Binding a helical patch on an acetyl transferase

The target, an acetyl transferase: MIRKYLCRKGEPTHGFDKDFAKVVYDSCKIFQHRNFDEYFFNLCGTIVYTDRWEYVVTEDGKITASMAFHREFDMHVGDCLSVLVALSTGDSKLFGGYKWIYQVAKELKIPFICITRETKPFNYEMVYKRVKI

The starting design, an 87-residue minibinder: ESKKKKKLKKFLKELIEEFRRERAKERKGDDDSFEGILRRRQRDQESWQEIQRRLFEFLKREGFTDEDERSDIILELINALARILAQ

Structure prediction before any mutation:
């Protein structure tokens, strides 16, 4: 099941419960430099403190993929939709979230999307995608 | 135990109210200049770090050893603080 949410700062997250956060934490070495309590506190705090969109995938009542993105002014490209988190237990339905980001950017006339992705352990690339508006 | 949970409720209530009071003071002094924006960002970061430190010290001191229970407490506090920030 796929659910889409528009969340204001202060609203609880739909896409990051303790069980999903734990599975992700256990499988990603870069997150493990902090203990799980610290990881979970900072993950949830960052998300709920942000006006954001949330894209949540559930299977059998459990979260299997989750994405949060927000509008920000990026230093390089200006007005942009930027992914805060995009995490999955291997569920390819996460890719529908990237289609949704593009649709939101087109509707709001936001010319860029920014995606951060891991290329190998402890290495990330920042990808800017132009949106035809 | 019931006593431990009573201490938790009191601790969370006090921590949340302290945060509310500090935010009220900060709103009086803030401006929209570049320096004002940087000061706010720094204070927010320091506030989150201090809250995290106090919570984790309390949980350790009072013997909250169950990870699932600690996660519920973390989320409860974060949601309460976020509601204050949204005001």

The site is mostly helical. The target's Phe36, Phe40, Phe41, Cys44, Gly45, Val48 and Tyr49 form a largely nonpolar surface, accompanied by polar Asn42, acidic Asp19, Asp37 and Glu38, and basic Lys18 and Lys22. Lys9, Gly10 and Pro12 contribute from a loop. The binder lays its second and third helices across this patch.

Nothing here has been tested at the bench: the structures and all effects on binding are computed. Edited positions always belong to the binder, and the residues they touch to the target.

Mutant 1. F56I and F58A change helix 2, where Phe56 rests against Asp37, Glu38 and Phe41, and Phe58 has no regular partner. With these edits, predicted binding weakens sharply. No reliable docked arrangement emerges, so there are no new contacts to read. Losing the Phe56 ring is the obvious suspect, though Phe58 could matter to the binder's own fold.

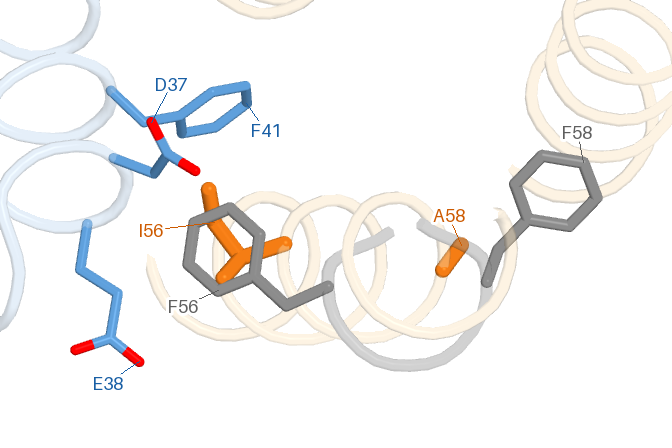
The F56I and F58A edits with target Asp37, Glu38 and Phe41; in close-ups, old side chains are gray, new ones orange and target residues blue. These views use one predicted model apiece and draw its polar contacts as dashes; the text goes by what most predictions agree on, which may be fewer bonds.

Mutant 2. F34R and L77V replace residues with no lasting hold on the target, while I78V shortens a helix 3 side chain touching Phe41, Cys44, Gly45 and Val48. The modelled grip is tighter than before, and this becomes the current lead. Val78 keeps Phe41 and Cys44, Val77 grazes Phe41, and Arg34 stays clear. The binder's Asp44 now packs against the target's Tyr49, in addition to hydrogen bonding with it. Smaller side chains may seat helix 3 more comfortably, but the credit cannot be divided.

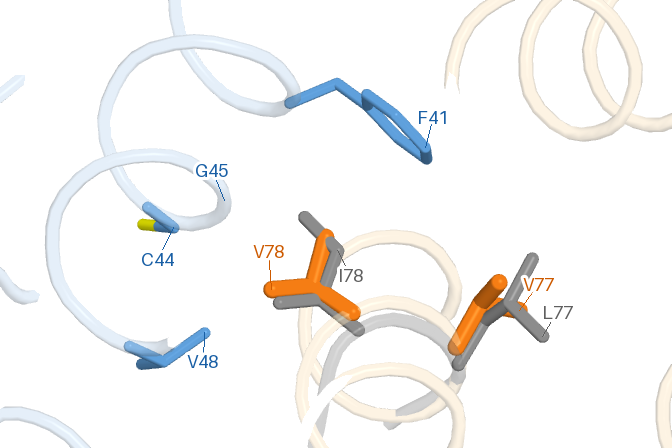
I78V and L77V with target Phe41, Cys44, Gly45 and Val48.

Mutant 3. A24R lies in helix 1, off the interface, and S71A removes a hydroxyl from a helix 3 residue against Lys18 and Phe40. The pair is likely a wash, and neither edit is kept. Ala71 holds the same partners, and the binder's Asp68 gains a salt bridge to the target's Lys18. The serine hydroxyl seems dispensable.

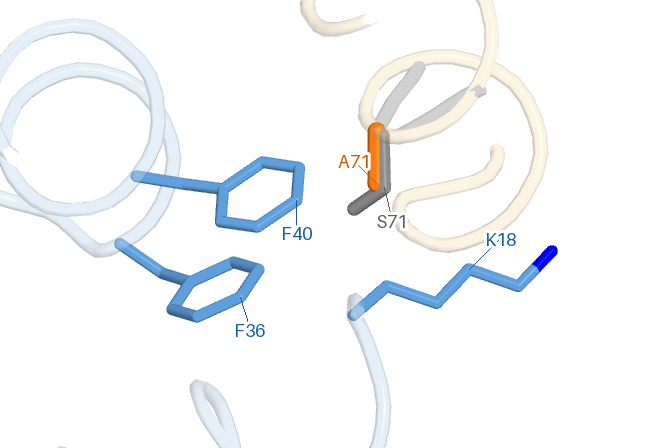
S71A with target Lys18, Phe36 and Phe40.

Mutant 4. F56H, E67F and A86H come together. Besides Phe56, they replace Glu67, which pairs with Lys22 and leans on Phe36, and Ala86, which touches Lys9 at the end of helix 3. The takeaway is that predicted binding deteriorates badly. His56 misses Phe41, and Phe67 reaches Lys18 but cannot form the Lys22 salt bridge. Those losses plausibly outweigh a new hydrogen bond from His86 to the Lys9 backbone.

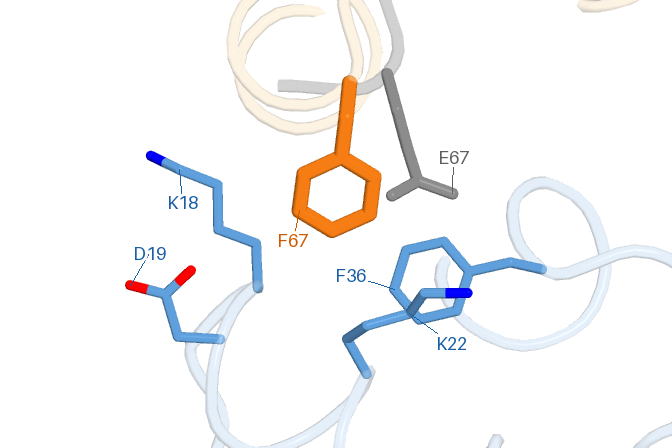
E67F with target Lys18, Asp19, Lys22 and Phe36.

Mutant 5. F56I is now paired with N79L, at a helix 3 residue that sits on Pro12. Binding worsens in the model. Leu79 adds Val48, but Ile56 falls short of Phe41. The binder's Asp44 also loses the target's Tyr49, and the Lys18 salt bridge passes from binder Asp72 to Asp68. Isoleucine may be a poor substitute for a ring that can meet another ring.

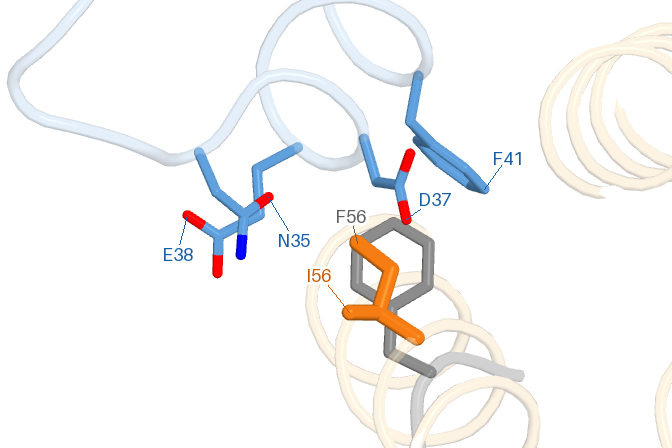
F56I with target Asp37, Glu38 and Phe41.

Mutant 6. R43A removes a side chain with no consistent contact, L75Q puts a polar group where leucine meets Cys44, and A82G deletes a methyl touching Val48. With all three, computed binding holds steady, and the current lead stands. Gln75 rests on Phe40 instead, Gly82 only skims Gly10 and Val48, and the binder's Val78 now reaches the target's Val48. Small gains and losses may be cancelling.

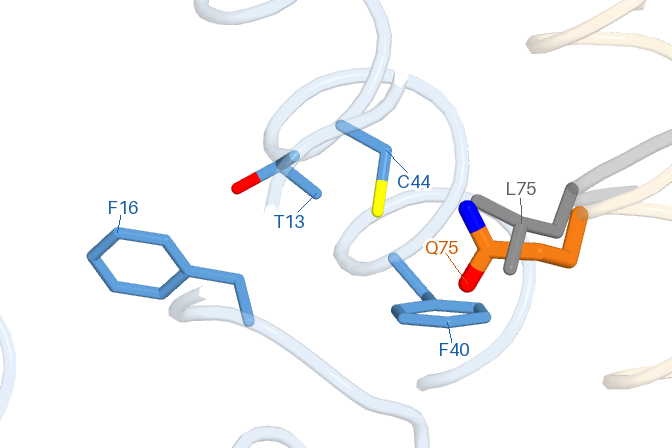
L75Q with target Phe40 and Cys44.

Mutant 7. W48K alone replaces the helix 2 tryptophan lying over Phe41 and Gly45. This variant's predicted grip is looser. Lys48 touches only Tyr49, and the binder's Asp44 loses both its hydrogen bond and its packing with that tyrosine. A glycine leaves a shallow hollow on a helix, which a broad indole probably covers far better than a thin, charged chain.

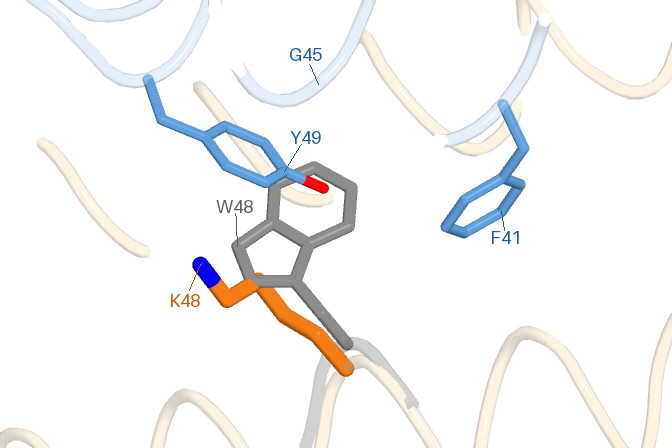
W48K with target Phe41, Gly45 and Tyr49.

Mutant 8. Three edits run along helix 3: E67Q neutralizes the partner of Lys22, D72E lengthens a partner of Lys18, and L85E puts a charge against Tyr49. Together they are likely neutral, and are not carried forward. Gln67 still lies against Lys22 and Phe36, Glu72 hardly reaches Lys18, and Glu85 stays on Tyr49, which the binder's Trp48 now touches too. Two salt bridges go at no evident net cost, perhaps because exposed ion pairs compete with water.

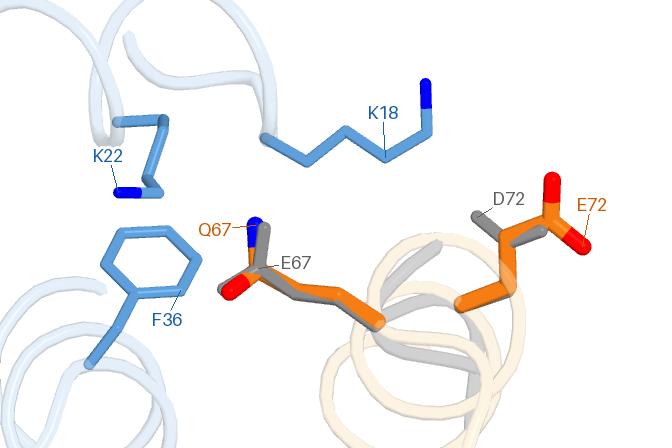
E67Q and D72E with target Lys18, Lys22 and Phe36.

Mutant 9. Q52K changes a helix 2 glutamine resting on Phe41, and S71A returns beside Lys18 and Phe40. Here predicted binding improves, and both edits enter the current lead. Lys52 keeps Phe41 while adding a salt bridge to Glu38 and a hydrogen bond to Asn42. The bridge from binder Asp68 to target Lys18 also reappears. Since S71A made little difference in mutant 3, lysine is the likelier source of the gain, its hydrocarbon stem suiting the ring and its charged tip the polar neighbours.

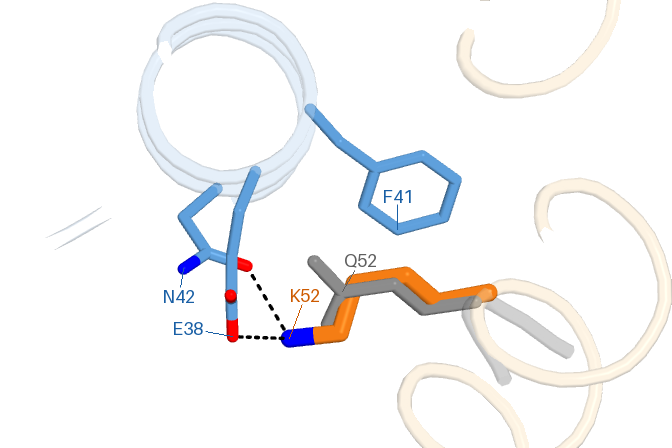
Q52K with target Glu38, Phe41 and Asn42.

Mutant 10. K52R swaps the cation that meets Glu38, Phe41 and Asn42, and A71D introduces an acid against Lys18 and Phe40. The expected consequence is far weaker binding, and the binder finds no convincing placement. Pressing a carboxylate against Phe40 could be costly even with a lysine nearby, though the bulkier arginine may share the blame.

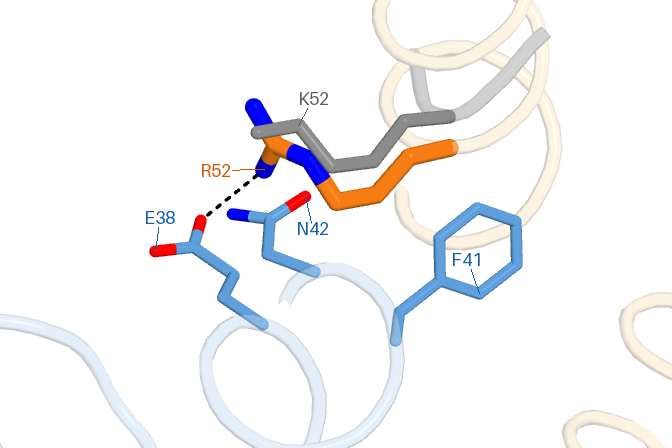
K52R with target Glu38, Phe41 and Asn42.

Mutant 11. A82G, by itself this time, removes the methyl touching Val48. With this edit, modelled binding improves, and it joins the current lead. Gly82 just brushes Gly10 and Val48, but the binder's Val78 gains the target's Val48 and its Ile51 packs on Phe41. Glycine usually costs helix stability, so the benefit may come from letting neighbours settle closer. In mutant 6, the companion edits or the different background could have hidden this.

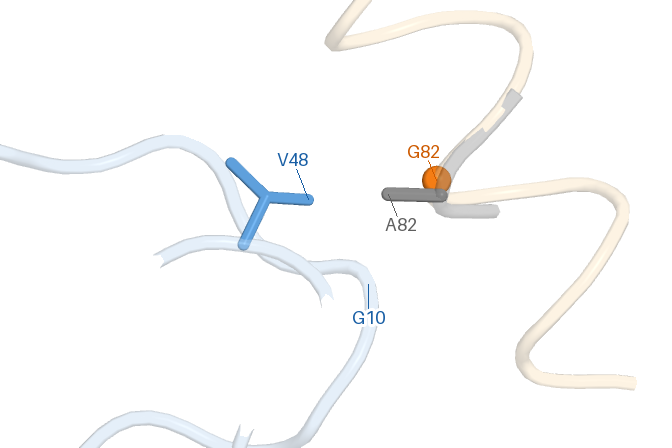
A82G with target Gly10 and Val48.

Mutant 12. A71F and A86E enlarge two alanines, the first against Lys18 and Phe40, the second against Lys9. The predicted grip is much looser. Phe71 adds Asp17 and Phe36, yet Glu86 scarcely meets Lys9, and the binder's Trp48, Ile51 and Glu67 each lose an aromatic partner. The new ring may be propping the surfaces apart, although its effect is not isolated.

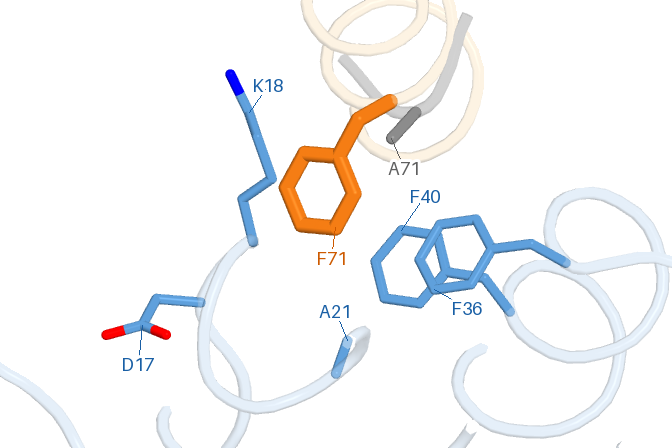
A71F with target Asp17, Lys18, Phe36 and Phe40.

Mutant 13. L75F enlarges a leucine that, in the current lead, touches Phe40 and Cys44. It is likely a wash and is not adopted. Phe75 keeps both partners and adds Thr13, while the binder's Trp48 slips off the target's Tyr49. There appears to be room for a ring here, but little reward.

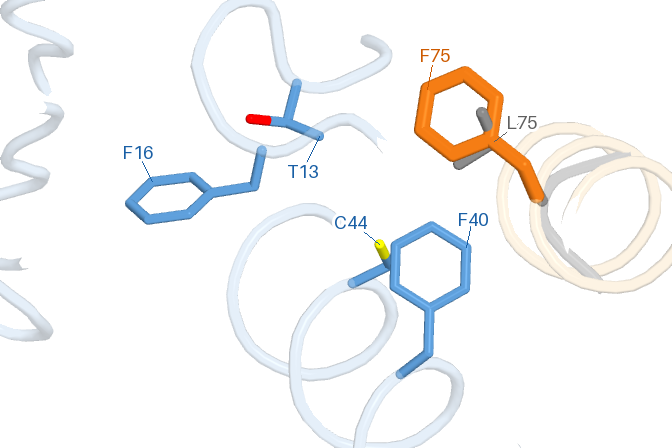
L75F with target Thr13, Phe40 and Cys44.

Mutant 14. R40Q alters a helix 2 arginine grazing Tyr49, D68F replaces an aspartate paired with Lys18 but near the like-charged Asp19, and N79M changes the residue on Pro12. The upshot is that computed binding deteriorates. Gln40 drifts out of contact, Phe68 lies among Lys18, Asp19 and Lys22 with no salt bridge, and Met79 adds Val48. The binder's Trp48, Ile51 and Leu75 each lose a contact. A nonpolar ring is probably ill suited to such charged surroundings, though all three edits are suspects.

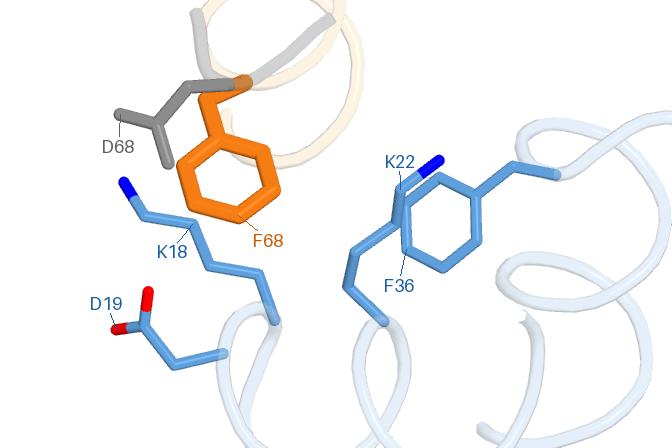
D68F with target Lys18, Asp19 and Lys22.

Mutant 15. V78F alone puts a ring where valine meets Phe41, Cys44 and Val48. Binding is predicted to worsen greatly. Phe78 adds Gly45, but the binder's Trp48 loses that same glycine, its Ile51 leaves Phe41, and its Asp44 no longer hydrogen bonds to Tyr49. The ring seems to crowd helix 2 out of position.

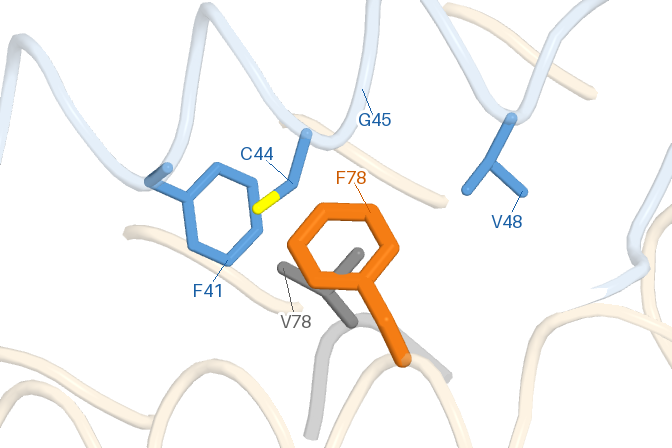
V78F with target Phe41, Cys44, Gly45 and Val48.

Mutant 16. L55F enlarges a helix 2 leucine that makes only glancing contact with Phe41. With this edit, predicted binding falls steeply. Phe55 does pack on Phe41, while the binder's Ile51 loses that ring and its Ala86 leaves Lys9. These changes hardly explain so large a drop; crowding around Phe41 or within the binder is a possibility.

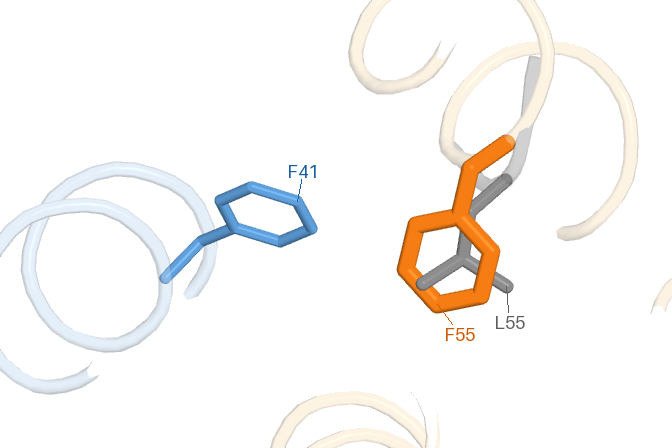
L55F with target Phe41.

Mutant 17. R41Q changes a helix 2 arginine at the fringe of Tyr49. A71R and I74K add positive charges to helix 3, where Ala71 meets Lys18 and Phe40, and Ile74 meets Asp37, Phe40 and Phe41. The modelled grip is far looser, with no trustworthy complex to inspect. Burying charges against the phenylalanines, one of them beside Lys18, is the likeliest cause.

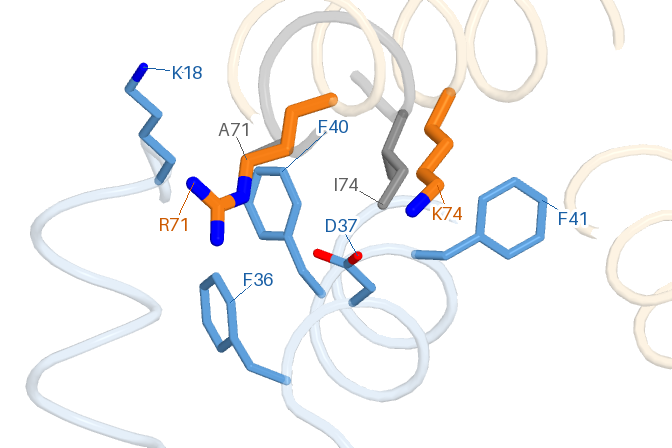
A71R and I74K with target Lys18, Asp37, Phe40 and Phe41.

Mutant 18. K52M removes the charged group meeting Glu38 and Asn42, F56I again takes a ring away from Phe41, and R83K alters a helix 3 residue grazing Gly10. The combination is likely a setback. Met52 still packs on Glu38 and Phe41 but makes neither polar bond, Ile56 again misses Phe41, and Lys83 changes little. The binder's Asp44 also lets go of the target's Tyr49, as in mutant 5. Either helix 2 edit could account for the decline.

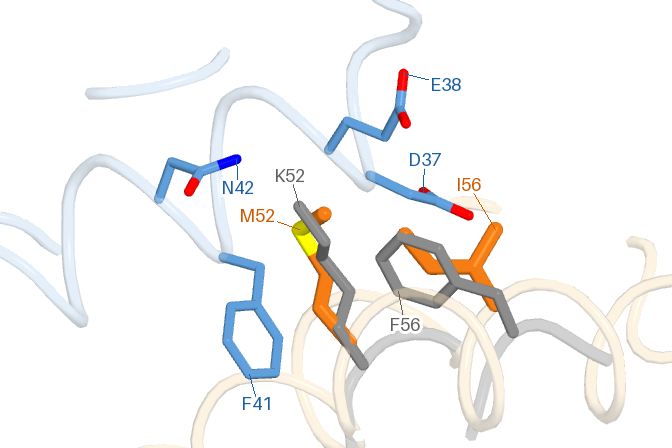
K52M and F56I with target Asp37, Glu38, Phe41 and Asn42.

The best design overall is mutant 11, carrying F34R, Q52K, S71A, L77V, I78V and A82G. It is predicted to bind far better than the start, with a confidently modelled interface.

Its sequence: ESKKKKKLKKFLKELIEEFRRERAKERKGDDDSREGILRRRQRDQESWQEIKRRLFEFLKREGFTDEDERADIILEVVNALGRILAQ

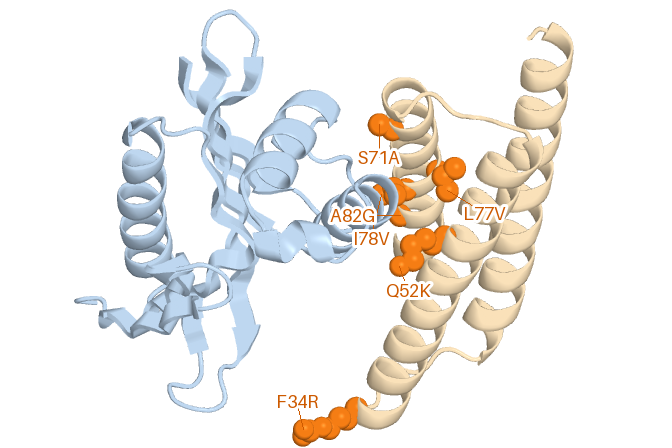
The final complex, with the target pale blue, the binder pale orange and the side chains that differ from the start as orange spheres.

The predictions favor a close nonpolar fit around the target's Phe41, supplied by the binder's Trp48, Ile51, Phe56, Ile74 and Val78. Position 48 does better with tryptophan than lysine over the target's Gly45, and position 56 is best left as phenylalanine, since every mutant changing it fares worse, though always alongside other edits. At binder position 52, lysine is favored for reaching the target's Glu38 and Asn42. The binder's Asp44 bonds to the target's Tyr49, and its Arg70 pairs with Asp37. Acids at binder positions 67, 68 and 72 complement the target's Lys22 and Lys18, although those at 67 and 72 look negotiable.

Along binder helix 3, the models prefer modest side chains: alanine or serine at 71, valine at 78 and glycine at 82, with more latitude at 75. They argue against phenylalanine at 55 or 78 and, less directly, against bulk or charge at 71 and charge at 74. On this target, a larger side chain that picks up an extra contact often appears to displace the neighbours that hold the interface together.